Mutational analysis of an antibody Fv designed against a CBS domain-containing protein

The target was a CBS domain-containing protein from Bacillota: MNILVLLIPKSQVEFVEDTFTIRQTIEKMSHHHYSAIPVINGKGEYVGTIKEGDLLWYIKENCDLNYKNAEHICIKEINRIKDNIAINSRQTVEELLDLSMEQNFIPVVDDFNHFIGIVTRKSIIKYLIKNKN

Starting Fv, numbered sequentially along each chain: VH: QVQLVQSGAEVKKPGASVKVSCKASGYTFTSHGIVWVRQAPGQGLEWMGDLNPKNGETFYSENFKGRVTMTRDTSTSTVYMELSSLRSEDTAVYYCARDDYGILSFAHWGQGTLVTVSS VL: DIQMTQSPSSLSASVGDRVTITCQASQDIYKILSWYQQKPGKAPKLLIYYAASLEDGVPSRFSGSGSGQDYTLTISSLQPEDFATYYCLQYLDDDRTFGQGTKLEIK

Computed backbone of the complex, before any changes:
Amino acid sequence: MNILVLLIPKSQVEFVEDTFTIRQTIEKMSHHHYSAIPVINGKGEYVGTIKEGDLLWYIKENCDLNYKNAEHICIKEINRIKDNIAINSRQTVEELLDLSMEQNFIPVVDDFNHFIGIVTRKSIIKYLIKNKN
Amino acid sequence: QVQLVQSGAEVKKPGASVKVSCKASGYTFTSHGIVWVRQAPGQGLEWMGDLNPKNGETFYSENFKGRVTMTRDTSTSTVYMELSSLRSEDTAVYYCARDDYGILSFAHWGQGTLVTVSS
Amino acid sequence: DIQMTQSPSSLSASVGDRVTITCQASQDIYKILSWYQQKPGKAPKLLIYYAASLEDGVPSRFSGSGSGQDYTLTISSLQPEDFATYYCLQYLDDDRTFGQGTKLEIK
């Protein structure tokens, strides 16, 4: 099974660049009500996932951080607890089941680690339900 | 500025081989696949195969498997397509294009190379 | 291989007309389809990717639609520079296949 059939392509996915500030990232996640968001570098490569917990932990560790100071700190400086594991666009759906138990979304990359989109836990579950009797 | 510049037109006899080059610039050569597409006079576009410049892996169309060989030289950022056992129906313009996985399509193309096969 | 059938093979239209070109896939391609414009003596130019996403720098009079097996390219108000041949491409299968092309002549 080609995982591209489940793909939500990059053009339809909200993501942040690793040059985004903490403020920009919070605003984008808040606007879209996201608890986690993919991070891409300037070459279009997947570099990780920022989660609300990562941001909360950073704020807790930095007592003088405020909304204005958050304009000066790039998300590159945030320690990420656990990045969502990406899969290659040419892999099959079977590996997705194990990852879907761990991650709400699965980043999809090409052979060059370019971010091409995501597969969501919801879309995987809908696919499995549709393809059962 | 992504740019793909191909070698010049060629005239070949049936049974010969042709090797067309495609020099890439304006991006990291090993960061994207390269595809080859041909177009016979007055006809449509036909995908021939692709090459991964990072590791040299190739995948060929069944229509050309056994006659086509794609290679690359990372030191010159150049991909080559060689077609052997040429026939008159191989007369076509041969294009290279960059494989843009982020948009699942081919956004950057070379200028094309006319190969004429005549007796 | 996934077969791509374009309609019509050719058409003539006047400046300002609305033009529709269709592609039919032999199986569901899940919107993993792009549209290209090719002018005589030139390389193809990407117009639309993922069935409906407009490539940067392409005029907004170009639009794409469709799902499953049936896809459409629309030019809402034809301009003289739109004289060209148009191709669809399916990118789902590793054996990429183009439609046979639609030649658009402007009168």

No experiments were involved; all structures and effects on binding were predicted computationally.

The first mutant, VH Y101F, removed the hydroxyl from a CDR-H3 tyrosine that lay against target D110 and I116. It was predicted to bind worse than the starting Fv, which remained the working design. The complex could not be modelled reliably, so contacts offered no explanation.

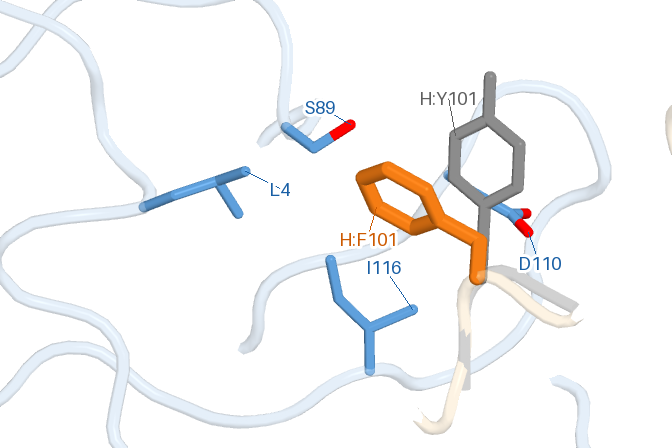
VH Y101F near target L4, S89, D110 and I116, with the old side chain gray, the new one orange and target residues blue. Dashes in these pictures mark polar contacts in a single prediction; only those that persist from model to model count as bonds in the text.

VH N52L replaced a CDR-H2 asparagine that rested on target F112. The calculation disfavored it and gave no dependable binding geometry. Leucine is similar in size but lacks the amide, suggesting that polarity mattered here despite the aromatic neighbor.

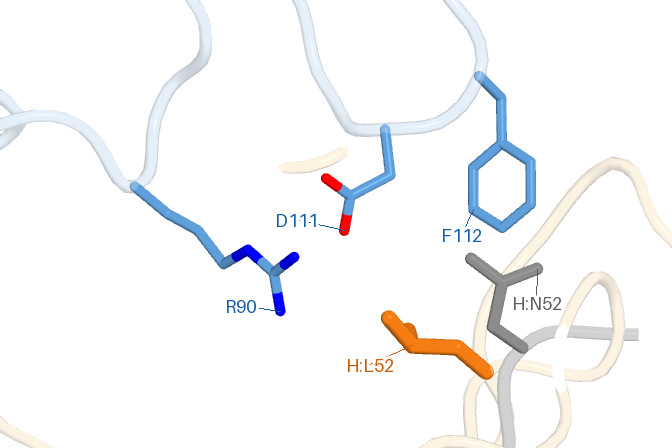
VH N52L beside target R90, D111 and F112.

VL Y30Q in CDR-L1 was paired with VL Y91F in CDR-L3. The former tyrosine packed against target V5, while the latter only grazed target L4. The result was a predicted loss, with the Fv's placement uncertain. Removing the ring that covered target V5 may have contributed, but the mutations were not tested separately.

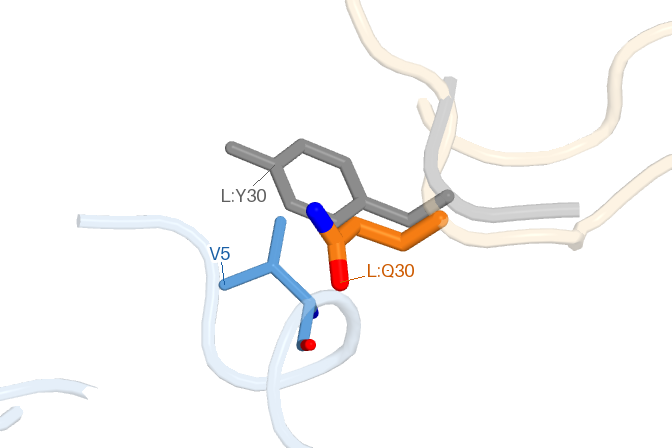
VL Y30Q next to target V5.

VH Y101M exchanged the ring lying on target D110 and I116 for a flexible thioether. This produced a large predicted gain and became the working design. Methionine kept both contacts and reached target L4. Elsewhere, VL D28 formed a salt bridge with target K130, and VL L92 met target V5. An unbranched side chain probably followed this surface more easily than a rigid ring.

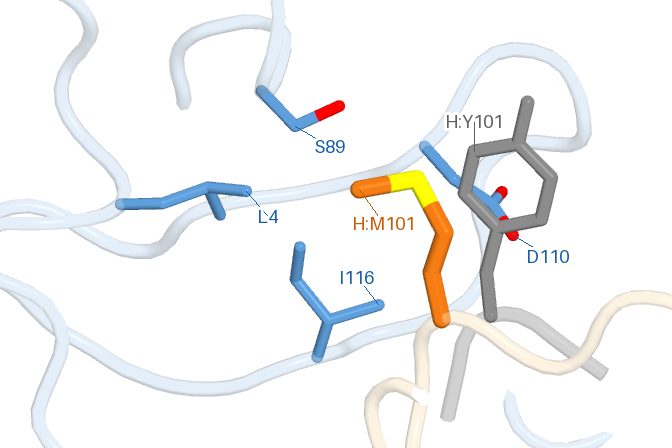
VH Y101M among target L4, S89, D110 and I116.

VH T30E placed a negative charge in CDR-H1, where threonine had only brushed target F112. Predicted binding was essentially unchanged, and the mutation was not kept. Glutamate stayed equally peripheral. The VL D28 salt bridge and the contact of VL L92 with target V5 both disappeared, suggesting that neither contributed much.

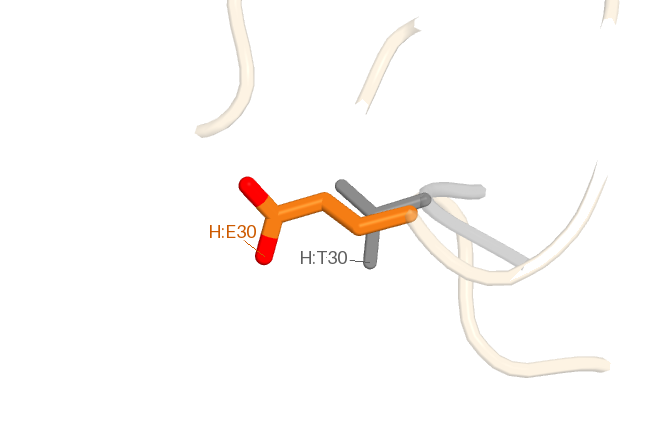
VH T30E, with no target residue near enough to be drawn.

VL I32F enlarged a CDR-L1 side chain that sat against target L4. The modelled interface deteriorated sharply, and no trustworthy arrangement of the complex emerged. The phenyl ring may have been too bulky for the space that isoleucine occupied.

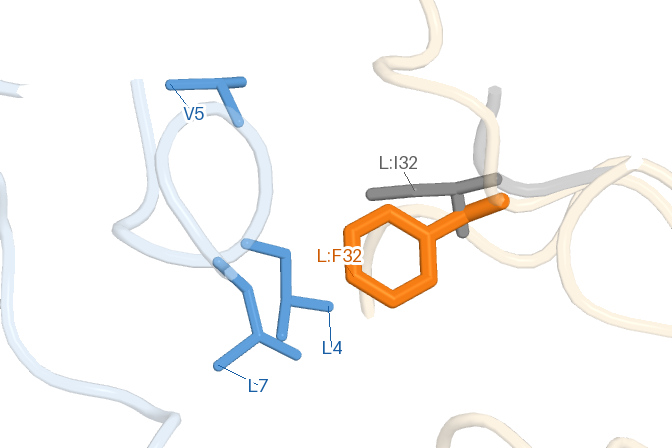
VL I32F laid onto the working design's pose, with target L4, V5 and L7.

VH G102S added a small side chain in CDR-H3, where glycine made slight contact with target K10 and I116. The mutant was favored by the calculation and carried forward. Serine lightly touched those residues and target F115, while VH M101 lost its packing against target L4. These contacts did not clearly explain the gain, although serine may have restrained the loop.

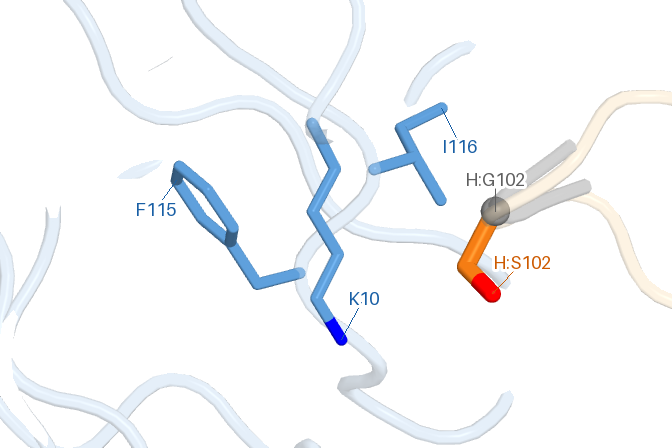
VH G102S near target K10, F115 and I116.

The next mutant combined VH H32Y in CDR-H1 with VL S53V in CDR-L2. The histidine had leaned on target H114, and the serine had scarcely reached target S11. The modelled interface improved, and both mutations entered the working design. Tyrosine stayed against target H114, and valine packed onto target S11. VH S31 regained a backbone hydrogen bond to target H114 and VH S102 settled against target I116, although VL L92 left target V5. Closer packing plausibly helped, but neither mutation could be credited alone.

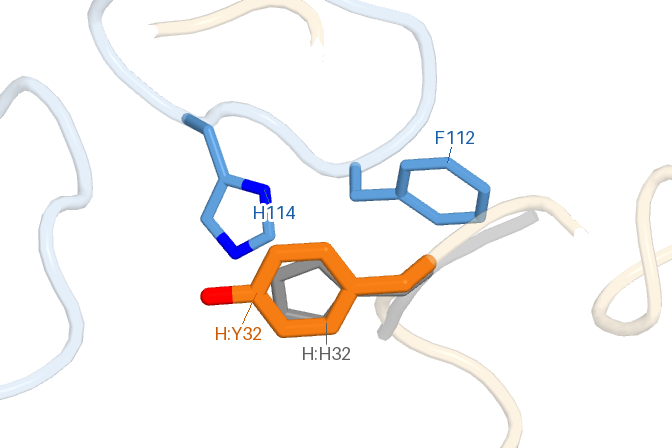
VH H32Y beside target F112 and H114.

VH Y32L then substituted an aliphatic side chain for the ring against target H114. A predicted loss followed, so tyrosine was retained. Leucine still contacted target H114, suggesting that a flat aromatic face suited the imidazole better than a branched hydrocarbon.

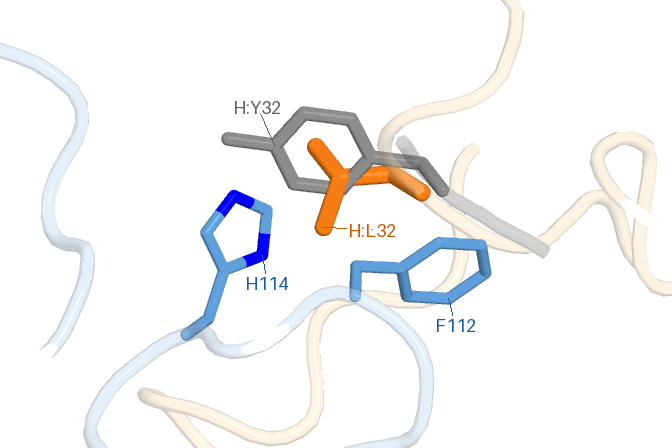
VH Y32L with target F112 and H114.

VH E57F in CDR-H2 and VL Y91S altered residues that made only glancing contact with target R90 and L4, respectively. The pair was strongly disfavored by the calculation. Phenylalanine found no stable partner, and serine remained marginal to target L4. Packing was lost between VH S102 and target I116, and between VH L104 and target L4. The VL Y91 ring may have supported CDR-H3, although its role was not isolated.

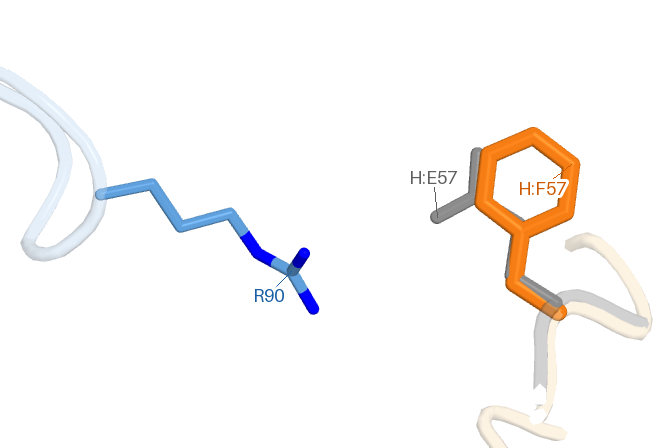
VH E57F near target R90.

VL I32Y and VL V53I enlarged the side chains resting on target L4 and S11, respectively. This mutant was predicted to bind worse. Both contacts persisted, and the tyrosine hydrogen-bonded to the backbone of target L4 and L7. However, VH S102 again lost its packing with target I116, as did VH L104 with target L4. The added bulk may have disturbed CDR-H3 at a cost that the hydrogen bonds could not repay.

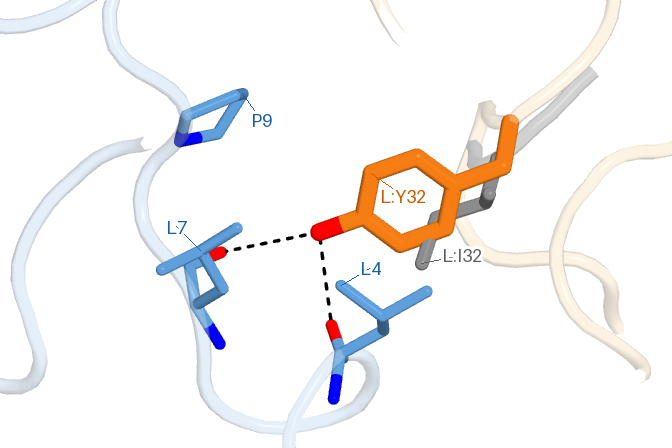
VL I32Y alongside target L4, L7 and P9.

VH K54W in CDR-H2 and VL Y30W introduced tryptophans where lysine met target F112 and tyrosine met target V5. The modelled interface deteriorated. Each tryptophan preserved the earlier contact, and VL W30 also reached target Y127 and K130, so the contacts did not account for the loss.

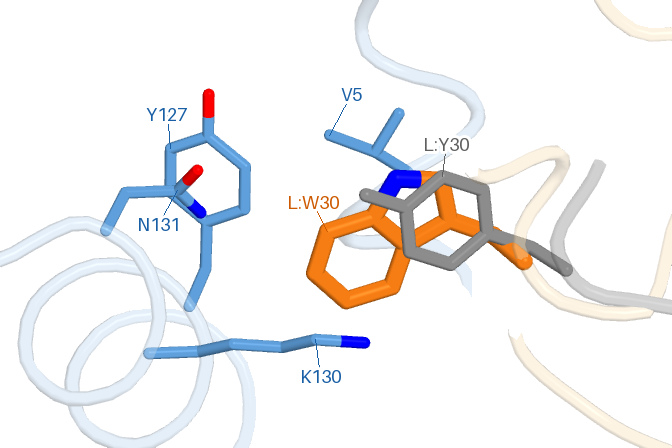
VL Y30W with target V5, Y127, K130 and N131.

Within CDR-H3, VH S102L was combined with VH L104Y. The serine had packed against target I116, and the leucine against target L4 and L7. The predicted loss was large, and the Fv could not be placed with confidence. One or both larger side chains probably crowded a closely fitting loop.

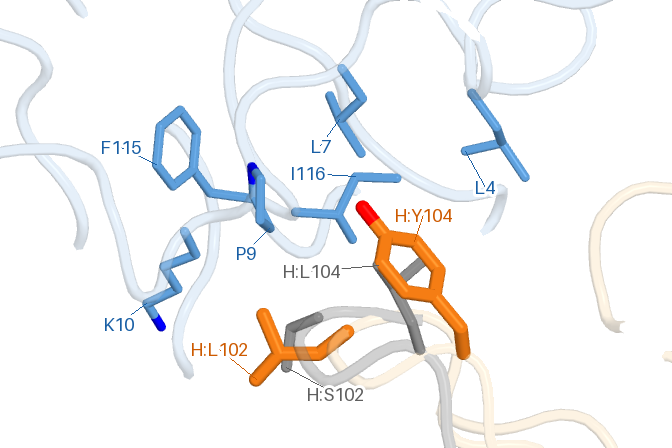
VH S102L and VH L104Y amid target L4, L7, P9, K10, F115 and I116.

VH S31Y and VH Y32T changed adjacent CDR-H1 residues that engaged target H114 through a backbone hydrogen bond and packing, respectively. The calculation disfavored the combination. VH Y31 kept the backbone bond, lay against target K43 and H114, and hydrogen-bonded to target K43, while VH P53 met target F112. VH T32, however, only skimmed target F112 and H114, and VH S102 lost its packing with target I116. The additions apparently did not compensate for removing the ring at VH position 32.

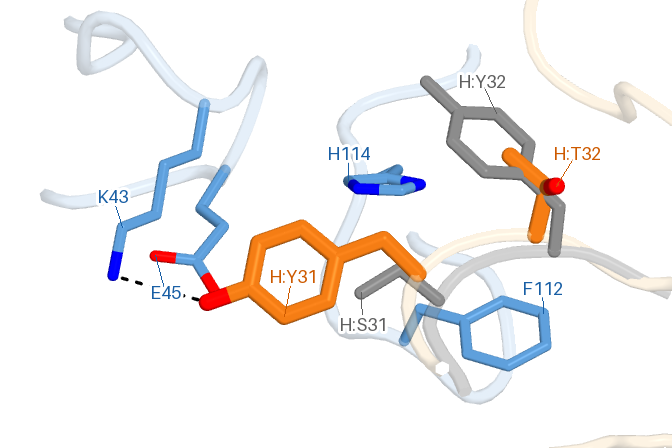
VH S31Y and VH Y32T near target K43, E45, F112 and H114.

VH E57D shortened the acidic side chain that just reached target R90. Predicted binding stayed about level, and glutamate was kept. Aspartate made no persistent contact with the target, suggesting that the original one was dispensable.

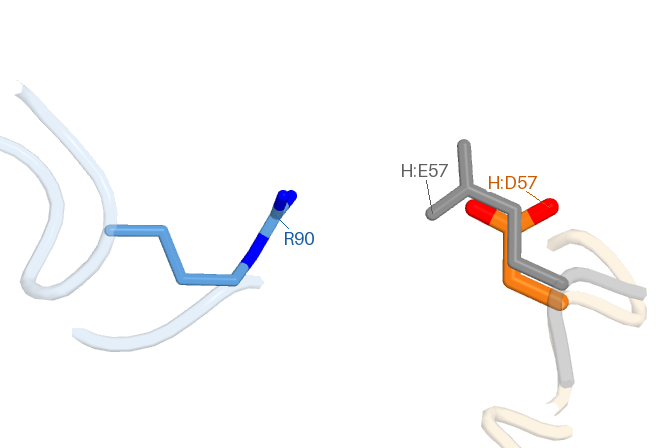
VH E57D and target R90.

VH M101W put an indole in place of the methionine, which by then lay against target S89, D110 and I116. The mutant was predicted to bind worse and was set aside. Tryptophan held all these contacts and added target L4, so shape and flexibility likely mattered more than reach.

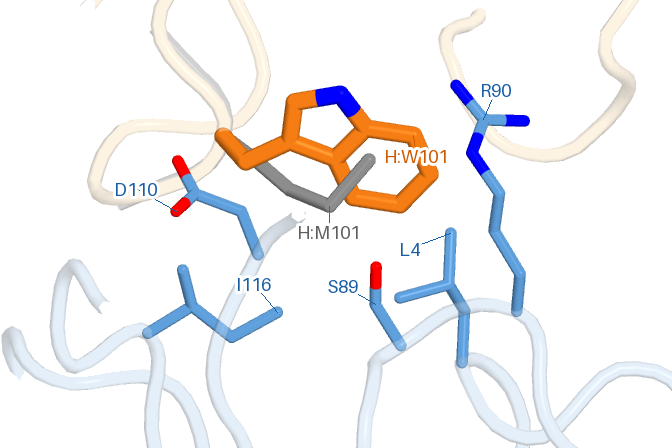
VH M101W among target L4, S89, R90, D110 and I116.

The best design carried VH H32Y, VH Y101M, VH G102S and VL S53V. Its interface was modelled with confidence, and it was predicted to bind far better than the starting Fv.

Final sequence: VH: QVQLVQSGAEVKKPGASVKVSCKASGYTFTSYGIVWVRQAPGQGLEWMGDLNPKNGETFYSENFKGRVTMTRDTSTSTVYMELSSLRSEDTAVYYCARDDMSILSFAHWGQGTLVTVSS VL: DIQMTQSPSSLSASVGDRVTITCQASQDIYKILSWYQQKPGKAPKLLIYYAAVLEDGVPSRFSGSGSGQDYTLTISSLQPEDFATYYCLQYLDDDRTFGQGTKLEIK

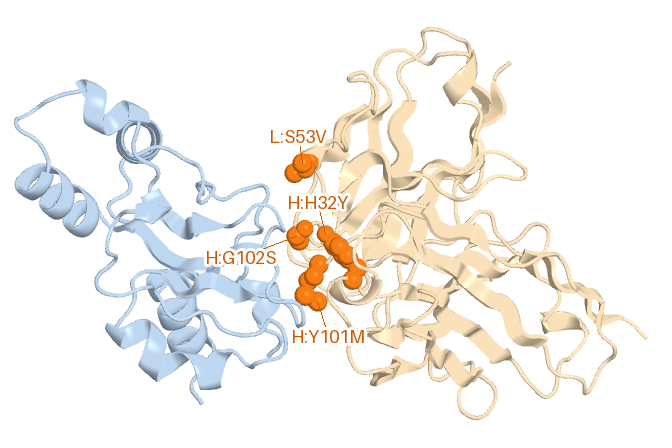
The final complex, with the target pale blue, the Fv pale orange and side chains that differ from the start as orange spheres.

Overall, the predictions favored a closely fitting CDR-H3: flexible methionine at VH 101 against target S89, D110 and I116, small serine at VH 102 against target I116, and leucine at VH 104 against target L4 and L7. They also favored an aromatic ring at VH 32 beside target H114, which was further held by a backbone hydrogen bond from VH S31. At VH 52 they preferred polar asparagine, which in the final model hydrogen-bonded to target D111 and joined VH K54 against target F112.

In VL, the predictions favored aliphatic isoleucine at position 32 against target L4. Support for VL Y30 against target V5, VL V53 against target S11 and retention of VL Y91 came only from paired mutations. VL Y50, against target P9 and Q12, and VL L92, at target N2 and L4, completed the interface but were never varied. The calculations argued against aromatic rings at VH 101 or VL 32, enlarging VH 102 and 104 together, and acquiring new contacts at the expense of CDR-H3 packing.